# Mutating a minibinder against a fungal cupin

The target is a cupin type-2 domain-containing protein from the leotiomyceta fungi, and the sequence here may be just one domain of it.

Target sequence: MGNRASKLKRRTAEDQKHKTKPVFLTRSEINQKPSESFPDASKGRLIWTTLLSSGLTASEKLTAGIATCPPSVGFLGHHRHEQAELYFILEGEGLMKVDDVERRVERGGLVFIPGNAEHGISNLSGEKDLVWLYCFPTDRFEDVVYKFSNEWRVGYR

The starting binder is a helical miniprotein of 67 residues.

Starting sequence: MKKFDDAFLAKLSKEELEAFAGVKKERFNFYMEMAESGEPLTDEELRNMLKNGIDYLKIKVQILKKQ

The target's site spans strand residues, including F75, L95, E102 and R104, and loops around A41–R45, P70–V73, L124 and W152–V154. All structures and outcomes here are computed, and none has been tested by experiment. Each step mutates the parent, the best design so far, and is judged against it.

## Step 1: F8G/Y56N

Binder F8, in helix 1, rests against target V73. Y56, in helix 3, hydrogen-bonds to the backbone of target Y156.

The variant is expected to be a much weaker binder, and the parent stays. No reliable complex emerges. Glycine removes a hydrophobic contact and favors helices poorly, while asparagine has less reach than tyrosine, so either could be responsible.

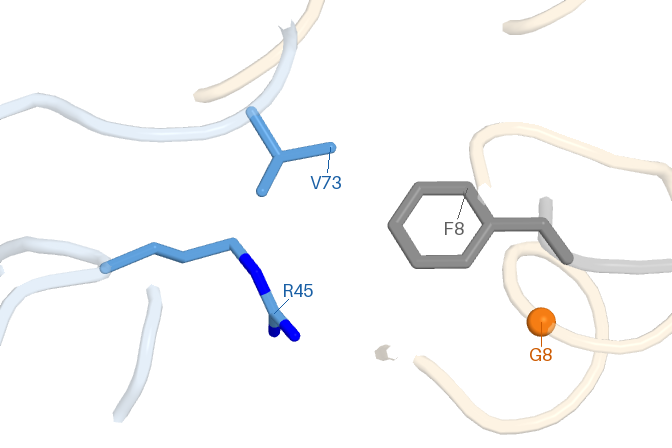
F8G near target R45 and V73, with the old side chain gray, the new one orange and target residues blue. Only one of the repeated predictions is pictured each time, with dashes for its possible hydrogen bonds; the description keeps to bonds found in a majority of the models.

## Step 2: D55E/K60L

Both positions lie in binder helix 3, and neither holds a steady contact with the target.

Predicted affinity is higher, and this variant becomes the parent. E55 still has no lasting contact, and L60 only grazes target V154. Elsewhere, binder E18 gains a backbone-to-backbone hydrogen bond with target V154 and packs against V154 and G155. Binder E16 loses its unfavorable approach to target D40, along with a hydrogen bond to target A41. The benefit may be indirect, through a slightly different seating of the binder.

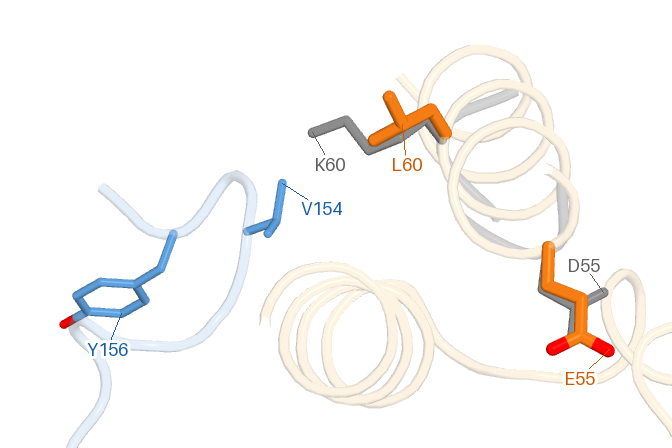
K60L and D55E with target V154 and Y156.

## Step 3: Y31L/Y56I

Binder Y31, in helix 2, brushes target L124, while Y56 now lies against target V154.

Predicted affinity drops sharply, so the parent is kept. The variant cannot be placed on the target with confidence. Both replacements are hydrophobic but lack tyrosine's ring and hydroxyl, which may matter to the interface or the fold.

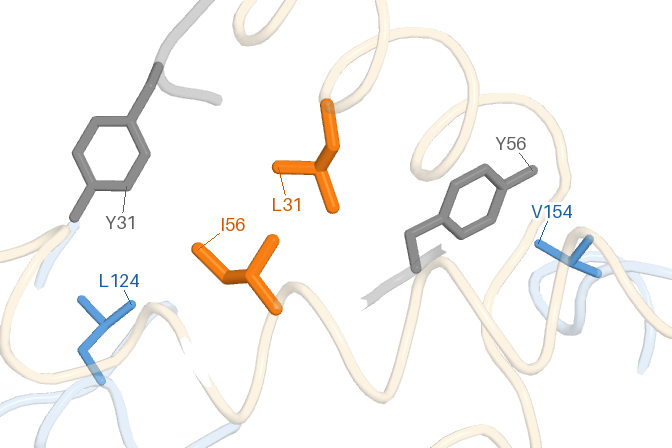
Y56I and Y31L with target L124 and V154.

## Step 4: M1K/K3I

In the binder's N-terminal loop, M1 has no stable target contact and K3 packs against target S72.

This pair is expected to bind far more weakly and is dropped. Its binding mode is uncertain, and the parent's sparse contacts here do not explain so large a loss.

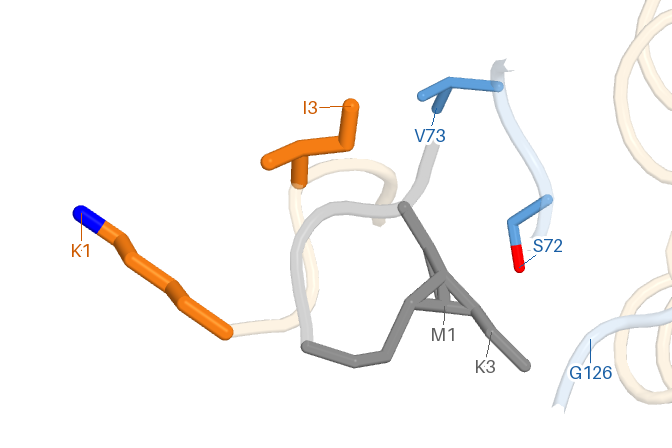
M1K and K3I with target S72, V73 and G126.

## Step 5: L12F/Y56L

Binder L12, in the loop before helix 2, lightly touches target R45. Y56 packs against target V154.

The parent stays, as the variant's predicted affinity is far lower, with no dependable pose. Asparagine, isoleucine and leucine at position 56 have now all accompanied large losses. This suggests that the tyrosine matters, although a second mutation is present each time.

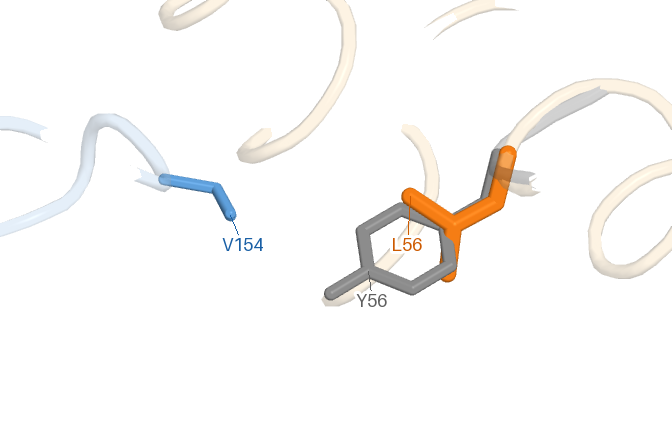
Y56L with target V154.

## Step 6: E16R/R27K

Both residues belong to binder helix 2. E16 packs against target A41. R27 lies on target L95 and L124 and hydrogen-bonds to target S122 and the N123 backbone.

A much weaker binder is expected, and neither mutation is kept. The model finds no convincing complex. Arginine at 16 could be repelled by nearby target R45, and lysine at 27 may keep a charge beside the leucines without arginine's hydrogen bonds.

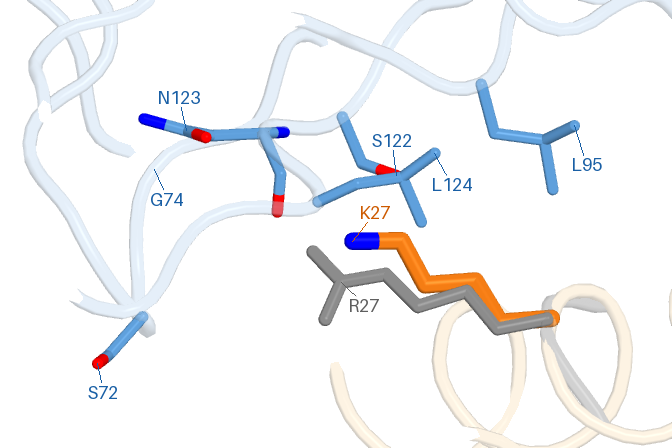
R27K with target L95, S122, N123 and L124.

## Step 7: F20K/L60A

Binder F20, in helix 2, sits against target R45, V73 and F75. L60 makes marginal contact with target V154.

Predicted affinity is much lower, leaving the parent in place. With no trustworthy pose to inspect, the likelier cause is lysine bringing positive charge onto a hydrophobic patch beside an arginine. The smaller side chain at 60 may also contribute.

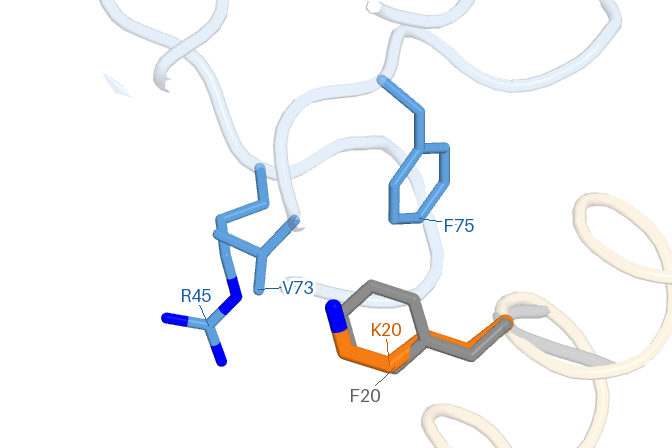
F20K with target R45, V73 and F75.

## Step 8: K3T/A19W

Binder K3 contacts target S72. A19, in helix 2, nestles among target S42, F75, W152 and R153.

The variant is expected to be a far weaker binder and is set aside. It has no well-defined placement. Tryptophan probably cannot fit the close space that alanine occupies, though K3T is not cleared.

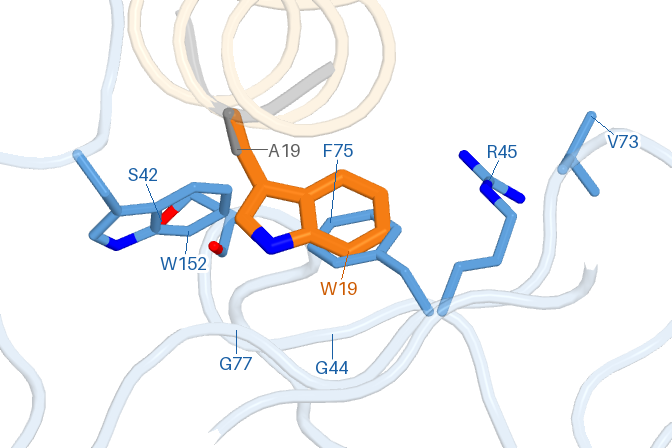
A19W with target S42, F75 and W152.

## Step 9: R27I/E33R

Binder R27 packs on target L95 and L124 and hydrogen-bonds to target S122 and N123. Farther along helix 2, E33 sits near the like charge of target E102.

Predicted affinity is much higher, and both mutations pass into the new parent. R33 forms a salt bridge with target E102, replacing repulsion with attraction. I27 gives up the hydrogen bonds but keeps packing on target L124, a suitable partner for a nonpolar side chain. Binder F30 also gains contact with target R104, and binder E16 returns to its starting contacts near target D40 and A41. Both mutations make chemical sense, and their shares cannot be separated.

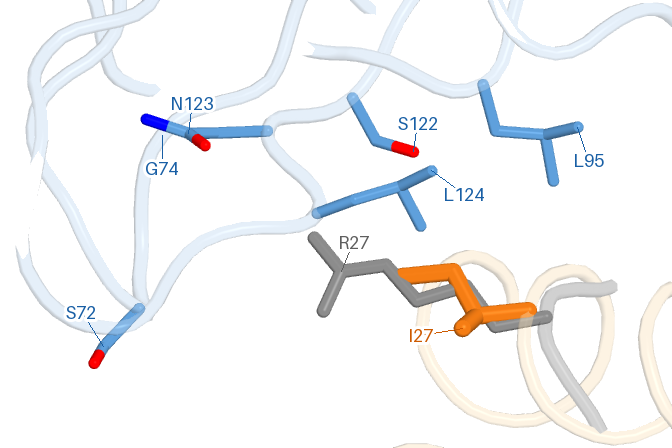
R27I with target L95, S122, N123 and L124.

## Step 10: M1Q/E15D

Binder M1 now grazes target S72. E15, in helix 2, just reaches target S42 and R153.

The pair is discarded because predicted affinity falls steeply, and no credible pose remains. Aspartate is less favorable in helices than glutamate, but such light contacts offer no clear explanation.

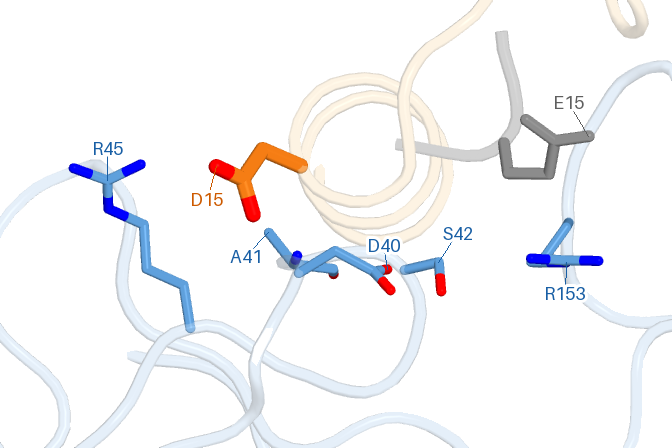
E15D with target S42 and R153.

## Step 11: E18G/N48Y

Binder E18 packs against target V154 and G155 and shares a backbone hydrogen bond with V154. N48, in helix 3, hydrogen-bonds to the backbone of target L124.

This variant is expected to be a weaker binder, so the parent holds. G18 only skims target W152 and V154, and neighboring A19 loses its packing on target W152 and R153. Y48 lies against target L124 and S125 without the hydrogen bond. Glycine may loosen helix 2, and the added packing apparently does not repay the lost bonds.

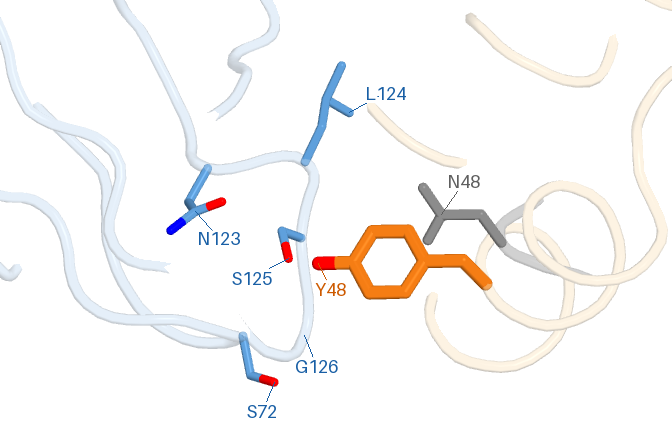
N48Y with target N123, L124 and S125.

## Step 12: R33I/L60F

Binder R33 makes the salt bridge to target E102, and L60 is in faint contact with target V154.

Predicted affinity is far lower, and the parent is retained. The complex is no longer confidently modelled. Isoleucine cannot pair with the target's carboxylate, a plausible cost, while phenylalanine at 60 could crowd its surroundings.

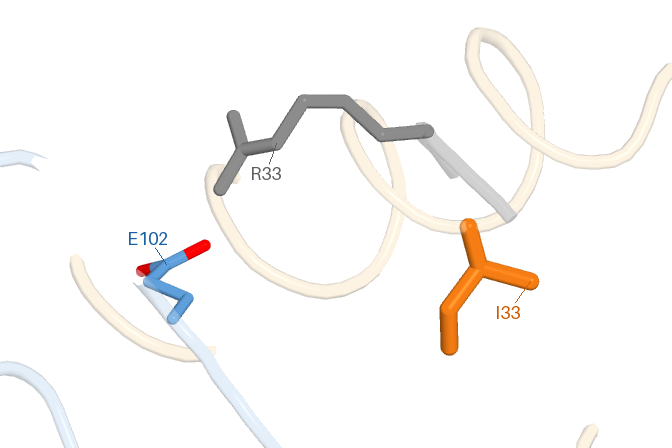
R33I with target E102.

## Step 13: F20L/E45D

Binder F20 contacts target A41, R45, V73 and F75. Binder E45, in helix 3, forms a salt bridge with target R104.

The variant is expected to be a stronger binder and takes over as parent. L20 keeps the packing on target V73 and F75, and D45 keeps the bridge. Binder E16 gains a salt bridge with target R45, while binder F30 loses contact with target R104. Leucine may cover the hydrophobic patch while leaving the target's R45 more room, but D45 could equally contribute.

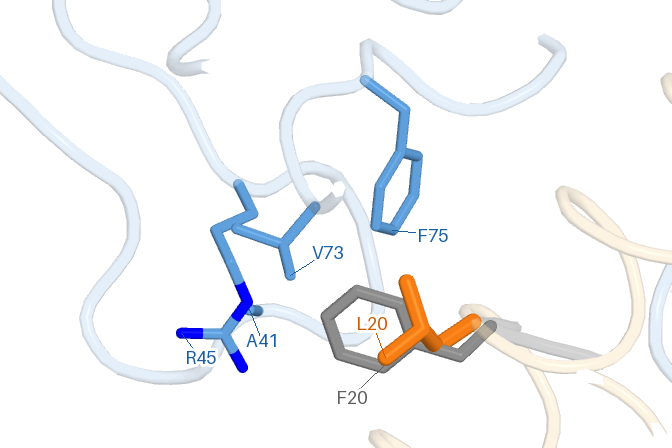
F20L with target A41, R45, V73 and F75.

## Step 14: L12M/M49Y

Binder L12 brushes target R45. M49, in helix 3, has no persistent target contact.

Predicted affinity is lower, and the parent stays. Neither position changes its contacts, yet the bridge from binder E16 to target R45 and the backbone bond from binder E18 to target V154 both disappear. Some packing is gained elsewhere. A bulkier residue at 49 might shift the binder's helices.

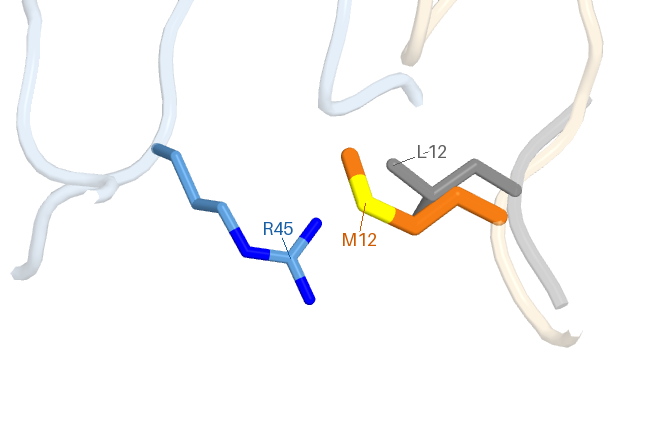
L12M with target R45.

## Step 15: L12M/K51R

Binder L12 again starts at the edge of target R45. K51, in helix 3, grazes target S72 and G126.

Predicted affinity is essentially unchanged, so the parent is kept. M12 touches as lightly as leucine does. R51 adds a hydrogen bond to the target L124 backbone, while binder E16 loses its salt bridge, and the two may offset each other.

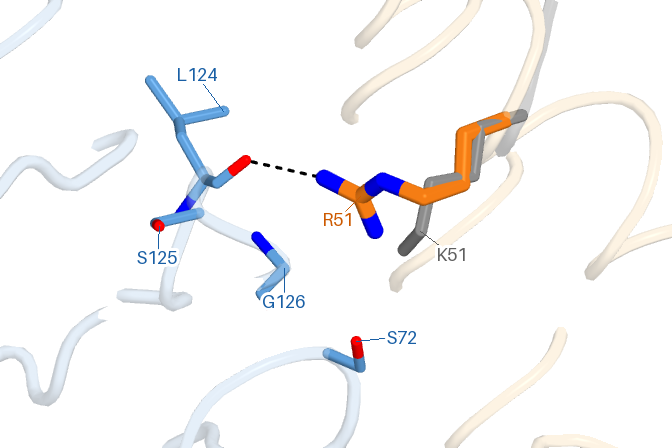
K51R with target S72, L124 and G126.

## Step 16: M1S/L12M

In this parent, binder M1 packs against target P70 and V73, and L12 has its slight contact with target R45.

The variant is expected to bind about as well and is not adopted. S1 merely skims target G126, M12 stays peripheral, and binder F8 loses contact with target R45. M1's packing thus seems dispensable here. L12M has now appeared in two neutral pairs, pointing to M49Y as the likelier problem in step 14.

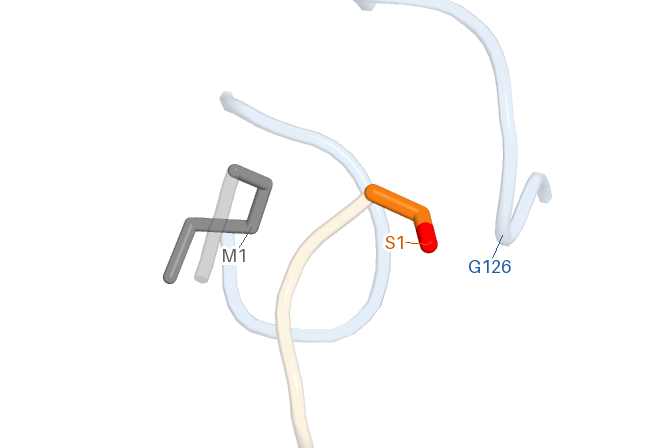
M1S with target G126.

## Step 17: S13T/K51R

Binder S13, in the loop before helix 2, makes no steady target contact. K51 lightly touches target S72 and G126.

There is no clear change in predicted affinity, and the parent remains. T13 makes no steady contact either. R51 again bonds to the target L124 backbone and binder E16 again loses its bridge, consistent with the trade in step 15.

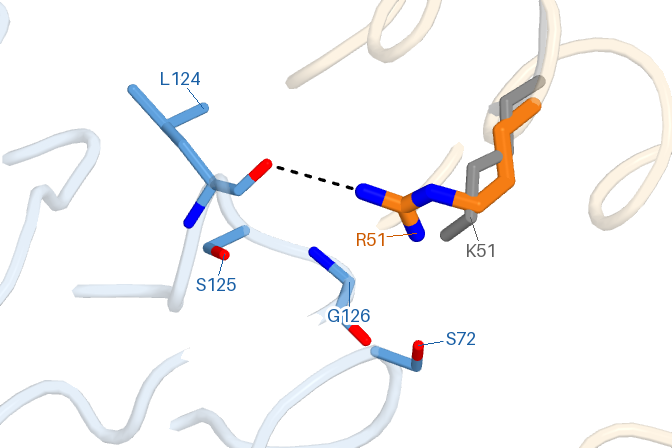
K51R with target S72, L124, S125 and G126.

## The final design and what the target favors

The best design comes from step 13 and carries F20L/R27I/E33R/E45D/D55E/K60L. Its interface is confidently modelled, and its predicted affinity is much higher than that of the start.

Final sequence: MKKFDDAFLAKLSKEELEALAGVKKEIFNFYMRMAESGEPLTDEDLRNMLKNGIEYLKILVQILKKQ

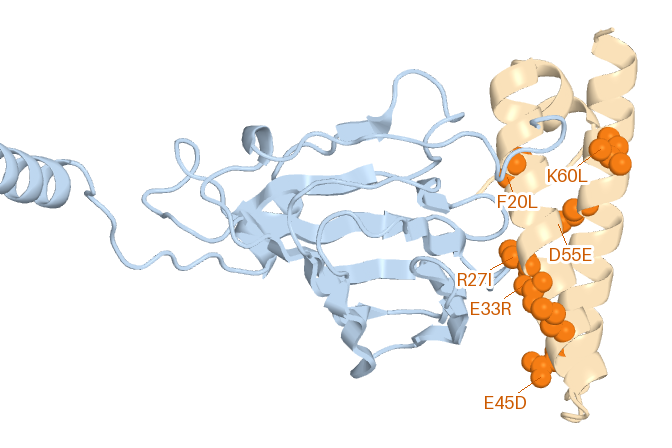
The final complex, with the target pale blue, the binder pale orange and side chains that differ from the start as orange spheres.

Because the mutations come in pairs, the preferences at single positions are inferences. The predictions favor an interface carried mainly by binder helix 2, with hydrophobic side chains on the target's nonpolar patches. F8 and L20 meet target V73, L20 and V23 meet target F75, I27 meets target L124, and F30 meets target L95. A small residue suits binder position 19, tucked against target F75 and W152.

Around these patches, the predictions favor complementary charge: arginine at binder 33 for target E102, an acid at binder 45 for target R104, and glutamate at binder 16 near target R45. Hydrogen bonds from binder E18 to the target V154 backbone and from binder N48 to the target L124 backbone appear worth keeping, as does binder Y56.

The predictions argue against bulk at binder 19 or 49, positive charge at 16 or 20, an acid facing target E102, and glycine at helical positions 8 and 18. Conservative changes at 12, 13 and 51 appear tolerated but bring no predicted gain.